Q: The target is a prophage protein from Gammaproteobacteria.

Target sequence: MITPKEARQRTRTLVEHYINECECRDLTDIKHVLTALISMATQAIVATNGKETALQVLMNTFSHTAQHEVPYRMETTAEGNLNITVDRKH

Starting minibinder: MSRHEFLRKTLFEEGSPFDQLAESNERALRELNRAKKSGKAPEVLAKTRRKAERVARENYGPDAV

The predicted pose of the binder on its target:
Amino acid sequence: MITPKEARQRTRTLVEHYINECECRDLTDIKHVLTALISMATQAIVATNGKETALQVLMNTFSHTAQHEVPYRMETTAEGNLNITVDRKH
Amino acid sequence: MSRHEFLRKTLFEEGSPFDQLAESNERALRELNRAKKSGKAPEVLAKTRRKAERVARENYGPDAV
């Protein structure tokens, strides 16, 4: 049996390894691999827990994402390198 | 900051944006599950949809909904 906290911890580890294994070189690469992850996870939820559960998660994610600012900023240099600036105003 | 350190500090620390969204989704799913037990799942889904529509209007204008 897995708890929500254990699921979050394992997911953090999984996502870190996934991005590293894909050897993402710029923000476009990161967008591609994470979009695929979200798409596949959504369909897995549909298959295991139904469309209503998947929609609840997606709609709540939309609202949360639109209402909250991130504490960082990402950009790609002209050479294609990833630069990250952390905003700690809050 | 290296990519690895960034991911550690932003996604993998307790209290990070990842935790905040995950906890929000955990609450949203608990609400839906309670509503299913009382036959009110459609109402909870409609409430969640209406919030998403309001947020879209606020961020992208009335034509986004």
């Amino acid at each position: 049996m897995i708890t929500p906290k254990e699921a979050r911890q394992r997911t953090r580890t999984l996502v870190e390894h996934y991005i590293n294994e894909c050897e993402c070189r710029d923000l476009t690469d990161i967008k591609h691999v994470l979009t695929a992850l979200i798409s596949m996870a959504t369909q897995a939820i549909v298959a295991t827990n139904g469309k209503e559960t998947a929609l609840q998660v997606l709609m709540n994610t939309f609202s949360h994402t639109a209402q909250h600012e991130v504490p960082y900023r990402m950009e790609t240099t002209a050479e294609g390198n990833l630069n990250i600036t952390v905003d700690r105003k809050h | 900051m290296s990519r690895h350190e960034f991911l550690r500090k932003t996604l993998f620390e307790e209290g990070s944006p990842f935790d905040q969204l995950a906890e929000s989704n955990e609450r949203a799913l608990r609400e839906l599950n309670r509503a299913k037990k009382s036959g009110k799942a459609p109402e909870v889904l409609a409430k969640t949809r209406r919030k998403a529509e309001r947020v879209a209007r606020e961020n992208y204008g009335p034509d986004a909904v």

A: All structures and outcomes here are computed predictions, not measurements.

Q: What does swapping binder Lys9 to Arg do?

A: Predicted affinity is about unchanged, so the start remains the running best. Lys9, in helix 1, sits near the like-charged target Arg88. Arginine keeps that positive charge and only grazes target Val86.

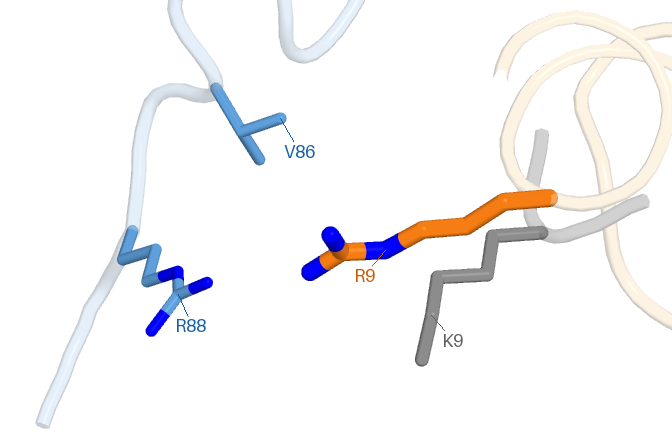
Lys9 to Arg, with the old side chain gray, the new one orange, and target Val86 and Arg88 blue. Here and below, any dashes link polar atoms that lie close in one sampled model; the text counts only contacts that most of the models share.

Q: And Asn25 to Val with Val44 to His?

A: This variant scores far below the running best. Asn25, in helix 2, hydrogen-bonds to target Asn60 and Thr61, while Val44, in helix 3, brushes target Gln56. Valine's side chain cannot form those bonds, which may matter, but the variant has no reliable modelled placement and neither swap is isolated.

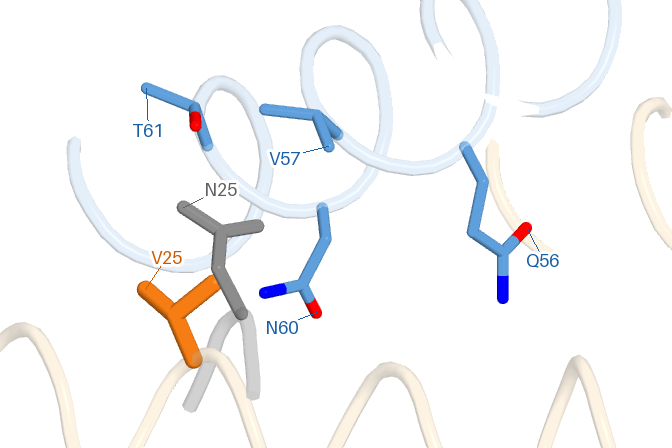
Asn25 to Val, overlaid on the earlier pose, with target Val57, Asn60 and Thr61.

Q: What about Ala28 to Trp?

A: Predicted affinity falls. This helix 2 alanine nestles against target Gln56 and Asn60, its backbone hydrogen-bonding to Gln56. Tryptophan touches and bonds to Asn60, but the Gln56 contacts go, as does binder Ser24's backbone bond to Asn60. The ring may be too bulky here.

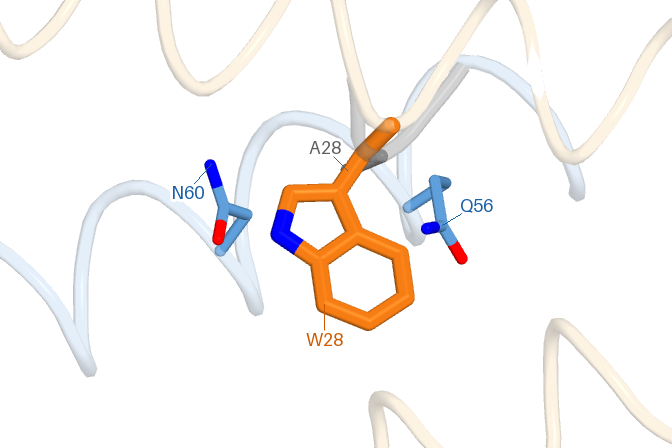
Ala28 to Trp beside target Gln56 and Asn60.

Q: Val55 to Trp, together with Tyr60 to Ile?

A: The pair comes out far behind in the prediction. Both original helix 3 residues rest on target Phe62, and Val55 also meets target Ser63 and Gln67. Reshaping them may spoil that fit, though no dependable pose shows how.

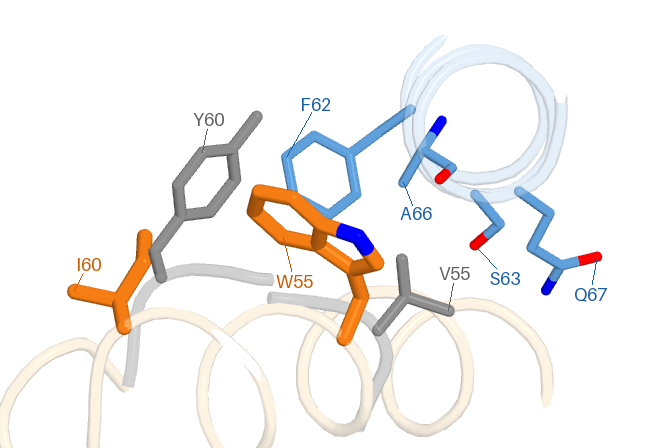
Val55 to Trp and Tyr60 to Ile near target Phe62, Ser63 and Gln67.

Q: How do Leu29 to Ile, Thr48 to Asp and Ala52 to Gln fare?

A: They are predicted to impair binding severely. Leu29, in helix 2, contacts target Gln56 and Val57. In helix 3, Thr48 hydrogen-bonds to target Gln56 and touches Met59, while Ala52 lies against target Phe62. Added charge and bulk could disrupt this packing, but the new arrangement is too uncertain to assign blame.

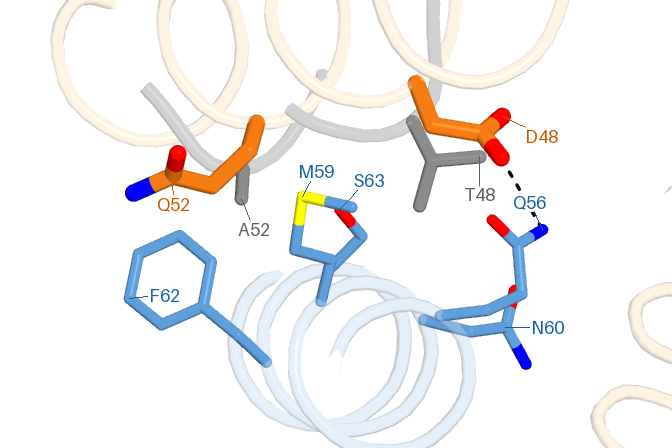
Thr48 to Asp and Ala52 to Gln with target Gln56, Met59 and Phe62.

Q: And Phe6 to Tyr with Glu23 to Ser?

A: The variant scores about level. In helix 1, tyrosine keeps the ring's contacts with target Met74 and Ile84 but loses Tyr72. In helix 2, serine gives up a salt bridge to target Arg8. The contacts don't explain why these losses cost so little.

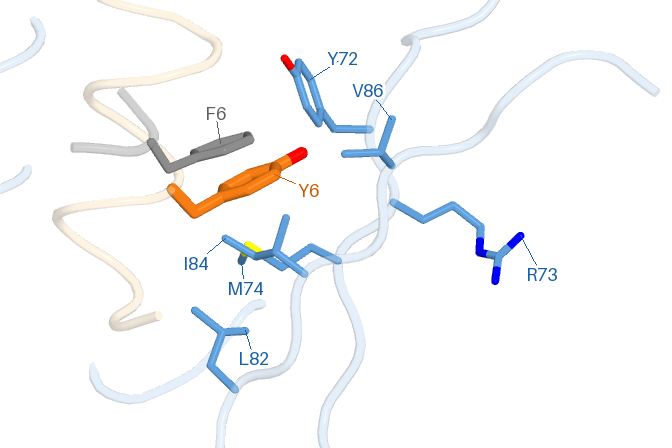
Phe6 to Tyr among target Tyr72, Met74 and Ile84.

Q: What happens with His4 to Arg?

A: The prediction hardly moves. This helix 1 position trades a hydrogen bond and packing with target Glu16 for contact with Asn20. Binder Phe12 gains target Ile19, while binder Arg3 loses its bond to the target's Cys24 backbone, so the changes may cancel.

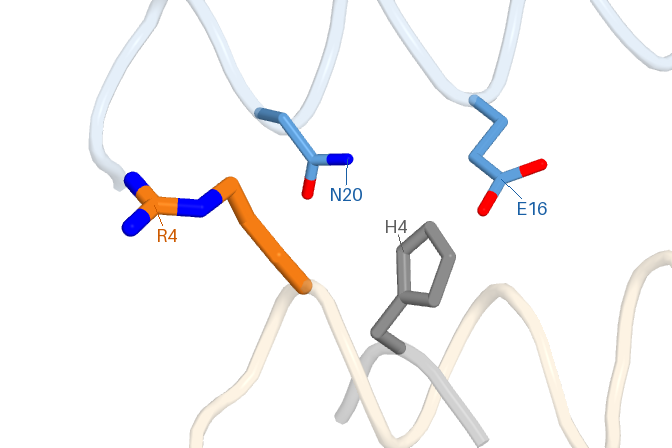
His4 to Arg beside target Glu16 and Asn20.

Q: Leu7 to Phe?

A: It outperforms the start in silico and becomes the running best. Leucine, in helix 1, touches target Ile19, whereas phenylalanine reaches Ile84. Binder Leu11 also gains Ile84, binder Phe18 gains target Tyr72 as binder Thr10 loses it, and binder Arg3 loses its bond to target Cys24. The larger ring may seat the helix better on this hydrophobic surface.

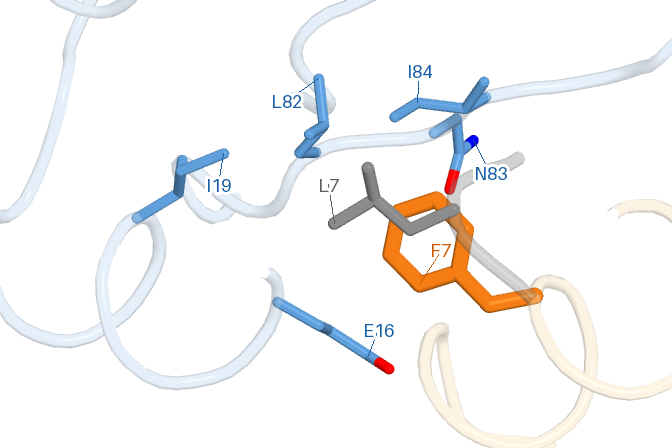
Leu7 to Phe with target Ile19 and Ile84.

Q: What of Phe12 to Tyr, Glu14 to Val and Gly15 to Pro?

A: Predicted affinity rises, and all three carry forward. Phe12 leans on target Arg12 and bonds to it through the backbone; tyrosine, with its added hydroxyl, hydrogen-bonds to target Thr13. The loop swap at 14 removes a salt bridge to target Lys5, and position 15 makes no lasting contact either way, though proline may stiffen the start of helix 2. Binder Tyr60 gains target Ala66, and binder Leu11 loses target Tyr72 and Ile84. No single swap can take the credit.

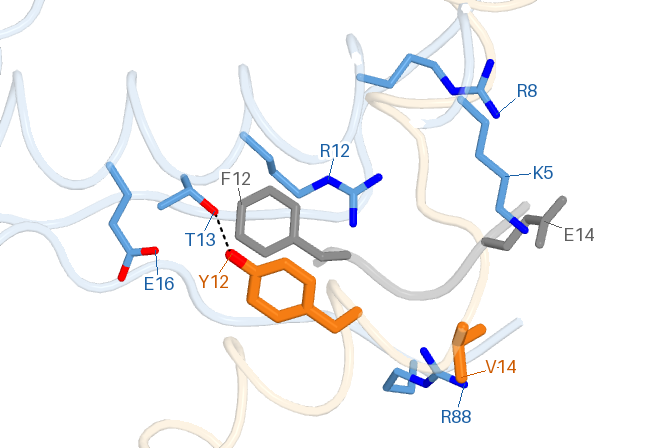
Phe12 to Tyr and Glu14 to Val with target Lys5, Arg12 and Thr13.

Q: Ala28 to Ser, Lys36 to Ile and Val44 to Gln?

A: This variant scores below the running best. Serine adds a hydrogen bond to target Gln56 but stops packing against it. Ile36, in helix 2, loses lysine's faint contacts with target Asn49, Glu52 and Thr53, while position 44 still skims Gln56. Alanine's snug fit may be worth more than the extra bond, but the swaps aren't separated.

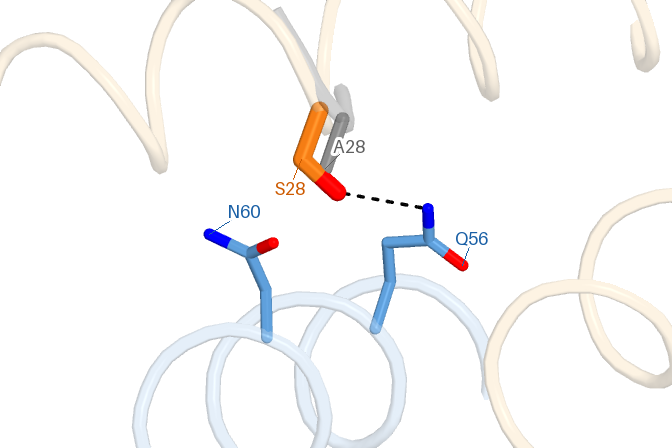
Ala28 to Ser beside target Gln56 and Asn60.

Q: How does Arg3 to Ile do?

A: It comes out about even and is not kept. Arg3, in helix 1, has no stable partner in the running best. Isoleucine meets target Asp26, Ile30 and Leu82, and binder Phe6 gains target Tyr72, yet the extra contacts bring no clear predicted benefit.

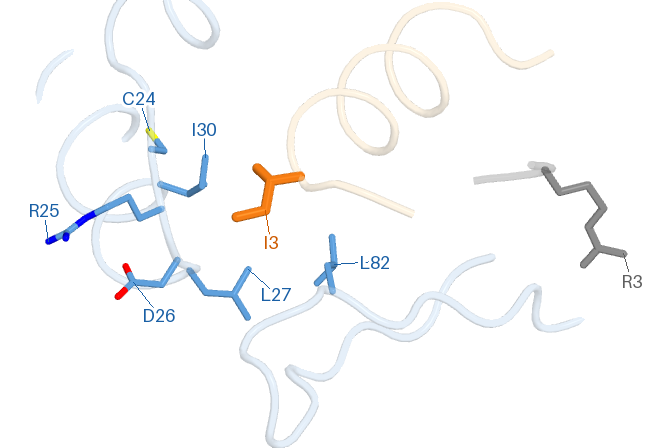
Arg3 to Ile, the old binder overlaid on the new pose, with target Asp26, Ile30 and Leu82.

Q: And Gln20 to Glu?

A: Predicted binding holds steady, and the running best stays. Either side chain at this helix 2 position only brushes target His64, so the charge probably matters little. Binder Pro15 gains a backbone hydrogen bond to target Arg88.

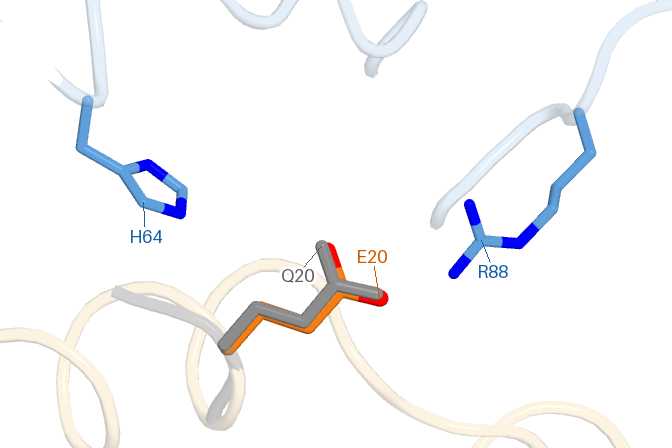
Gln20 to Glu with target His64 and Arg88.

Q: What about Arg3 to Ile with Thr10 to Leu?

A: The pair is predicted to improve binding and becomes the running best. Two helix 1 positions without steady contacts now engage: Ile3 with target Asp26 and Ile30, Leu10 with target Tyr72 and Ile84. Binder His4 gains target Asn20, and binder Arg8 and Leu11 gain target Glu16, though binder Tyr60 loses target Ala66. Since Ile3 alone is neutral, the gain likely comes from leucine's longer hydrophobic reach, alone or together with Ile3.

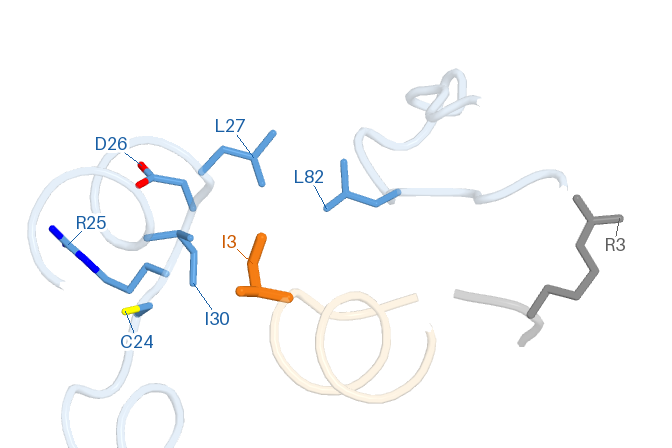
Arg3 to Ile, the old binder overlaid on the new pose, near target Asp26 and Ile30.

Q: Leu11 to Pro with Glu23 to Gln?

A: Predicted affinity falls sharply. Leu11 lies against target Arg12, Val15 and Glu16 and bonds to Arg12 through its backbone, while Glu23 forms a salt bridge with target Arg8. No trustworthy pose emerges for the variant. Proline distorting helix 1 is the likelier cause, since an earlier variant tolerates serine at 23.

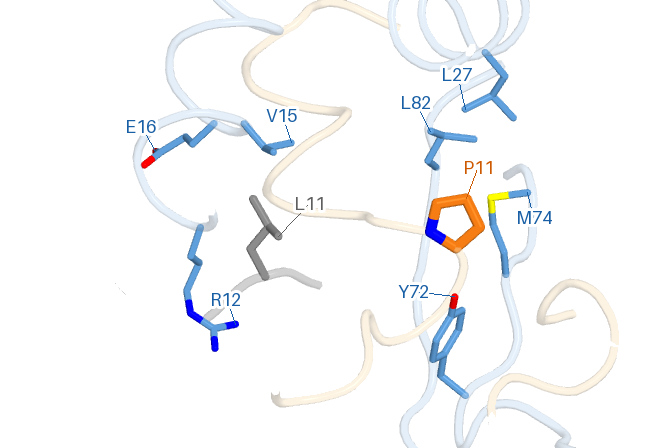
Leu11 to Pro, overlaid on the earlier pose, with target Arg12, Val15 and Glu16.

Q: What does Asn25 to Val do by itself?

A: It underperforms in silico. Valine still touches target Val57 but loses the hydrogen bonds to Asn60 and Thr61, suggesting that this site needs a polar partner. Binder Glu23 and Lys51 also lose packing against target Arg8 and Ser63, respectively.

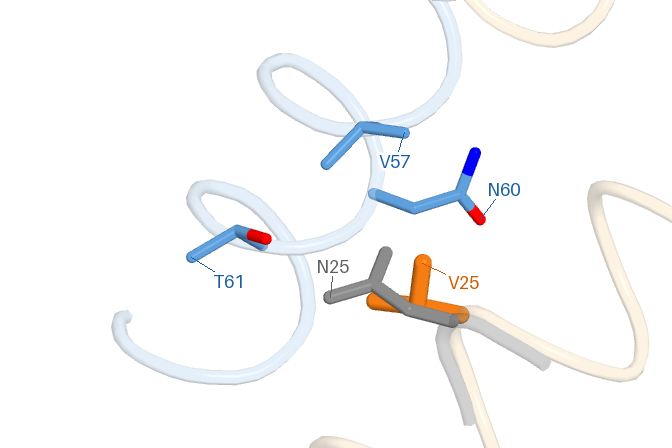
Asn25 to Val with target Val57, Asn60 and Thr61.

Q: And Ile3 to Trp, His4 to Lys and Asn25 to Gly?

A: They come out behind in the prediction. Trp3 keeps target Ile30 and trades Asp26 for Leu82, while Lys4 loosens the contact with target Asn20. Gly25 loses asparagine's packing and hydrogen bonds, and contacts elsewhere shift both ways. Losing those bonds again is a plausible cause, though not an isolated one.

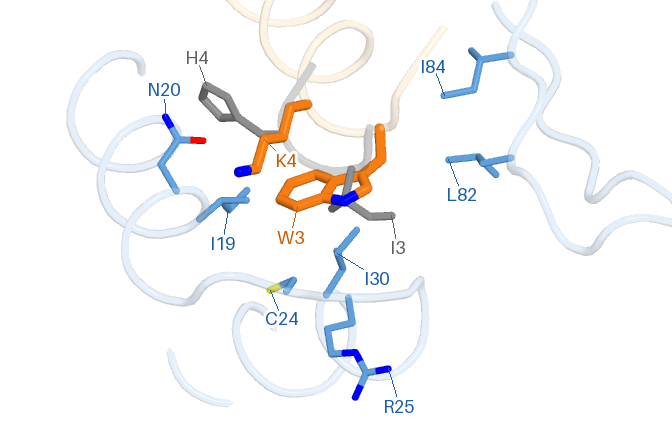
Ile3 to Trp and His4 to Lys near target Asn20, Ile30 and Leu82.

Q: His4 to Pro, Pro15 to Gly and Asn59 to Tyr?

A: The variant roughly ties with the running best and is not kept. Pro4 weakens the contact with target Asn20, position 15 still grazes target Arg12, and Tyr59, in helix 3, settles against target Ala66, which asparagine only skims. Binder Val14 gains target Tyr72, and binder Tyr12 loses packing with target Glu16. Gains and losses may balance.

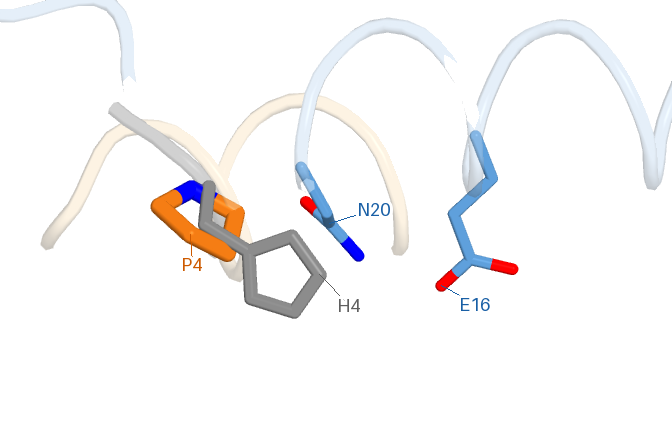
His4 to Pro beside target Glu16 and Asn20.

Q: Which design is best overall?

A: The one carrying Arg3 to Ile, Leu7 to Phe, Thr10 to Leu, Phe12 to Tyr, Glu14 to Val and Gly15 to Pro. It scores far above the start, with a confidently predicted interface. In this model, binder Phe7 rests on target Ile19 and Leu34, and binder Tyr12 hydrogen-bonds to target Glu16, so their exact partners vary between predictions.

Final sequence: MSIHEFFRKLLYEVPSPFDQLAESNERALRELNRAKKSGKAPEVLAKTRRKAERVARENYGPDAV

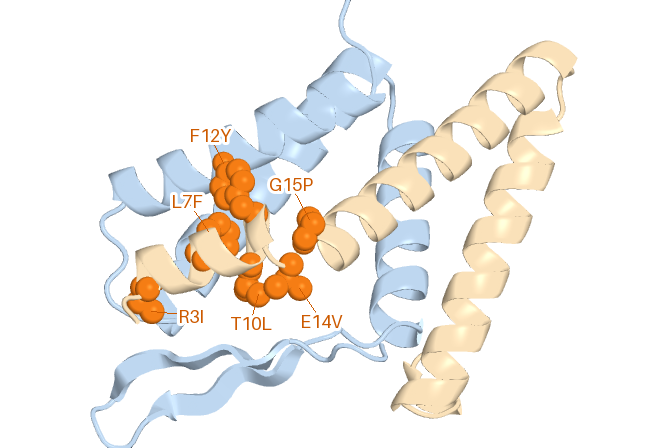
The final complex, target pale blue and binder pale orange, with side chains that differ from the start as orange spheres.

Q: What does this target want from a binder?

A: The predictions favor sizeable hydrophobic side chains along binder helix 1, with Phe6, Phe7, Leu10 and Leu11 covering target Val15, Ile19, Tyr72, Met74 and Ile84. In helix 2, they favor a polar Asn25 bonding to target Asn60 and Thr61, and a small Ala28 against target Gln56. Acidic binder Asp19, Glu23 and Glu26 pair with target Arg8, though Glu23 appears dispensable. In helix 3, Thr48 bonds to target Gln56, and Ala52, Val55, Ala56 and Tyr60 pack around target Phe62.

They disfavor removing the hydrogen bonds at binder position 25 or adding bulk at 28. Less certainly, because those swaps come in groups, they also argue against proline at 11 and against reshaping the face of helix 3 that meets target Met59 and Phe62.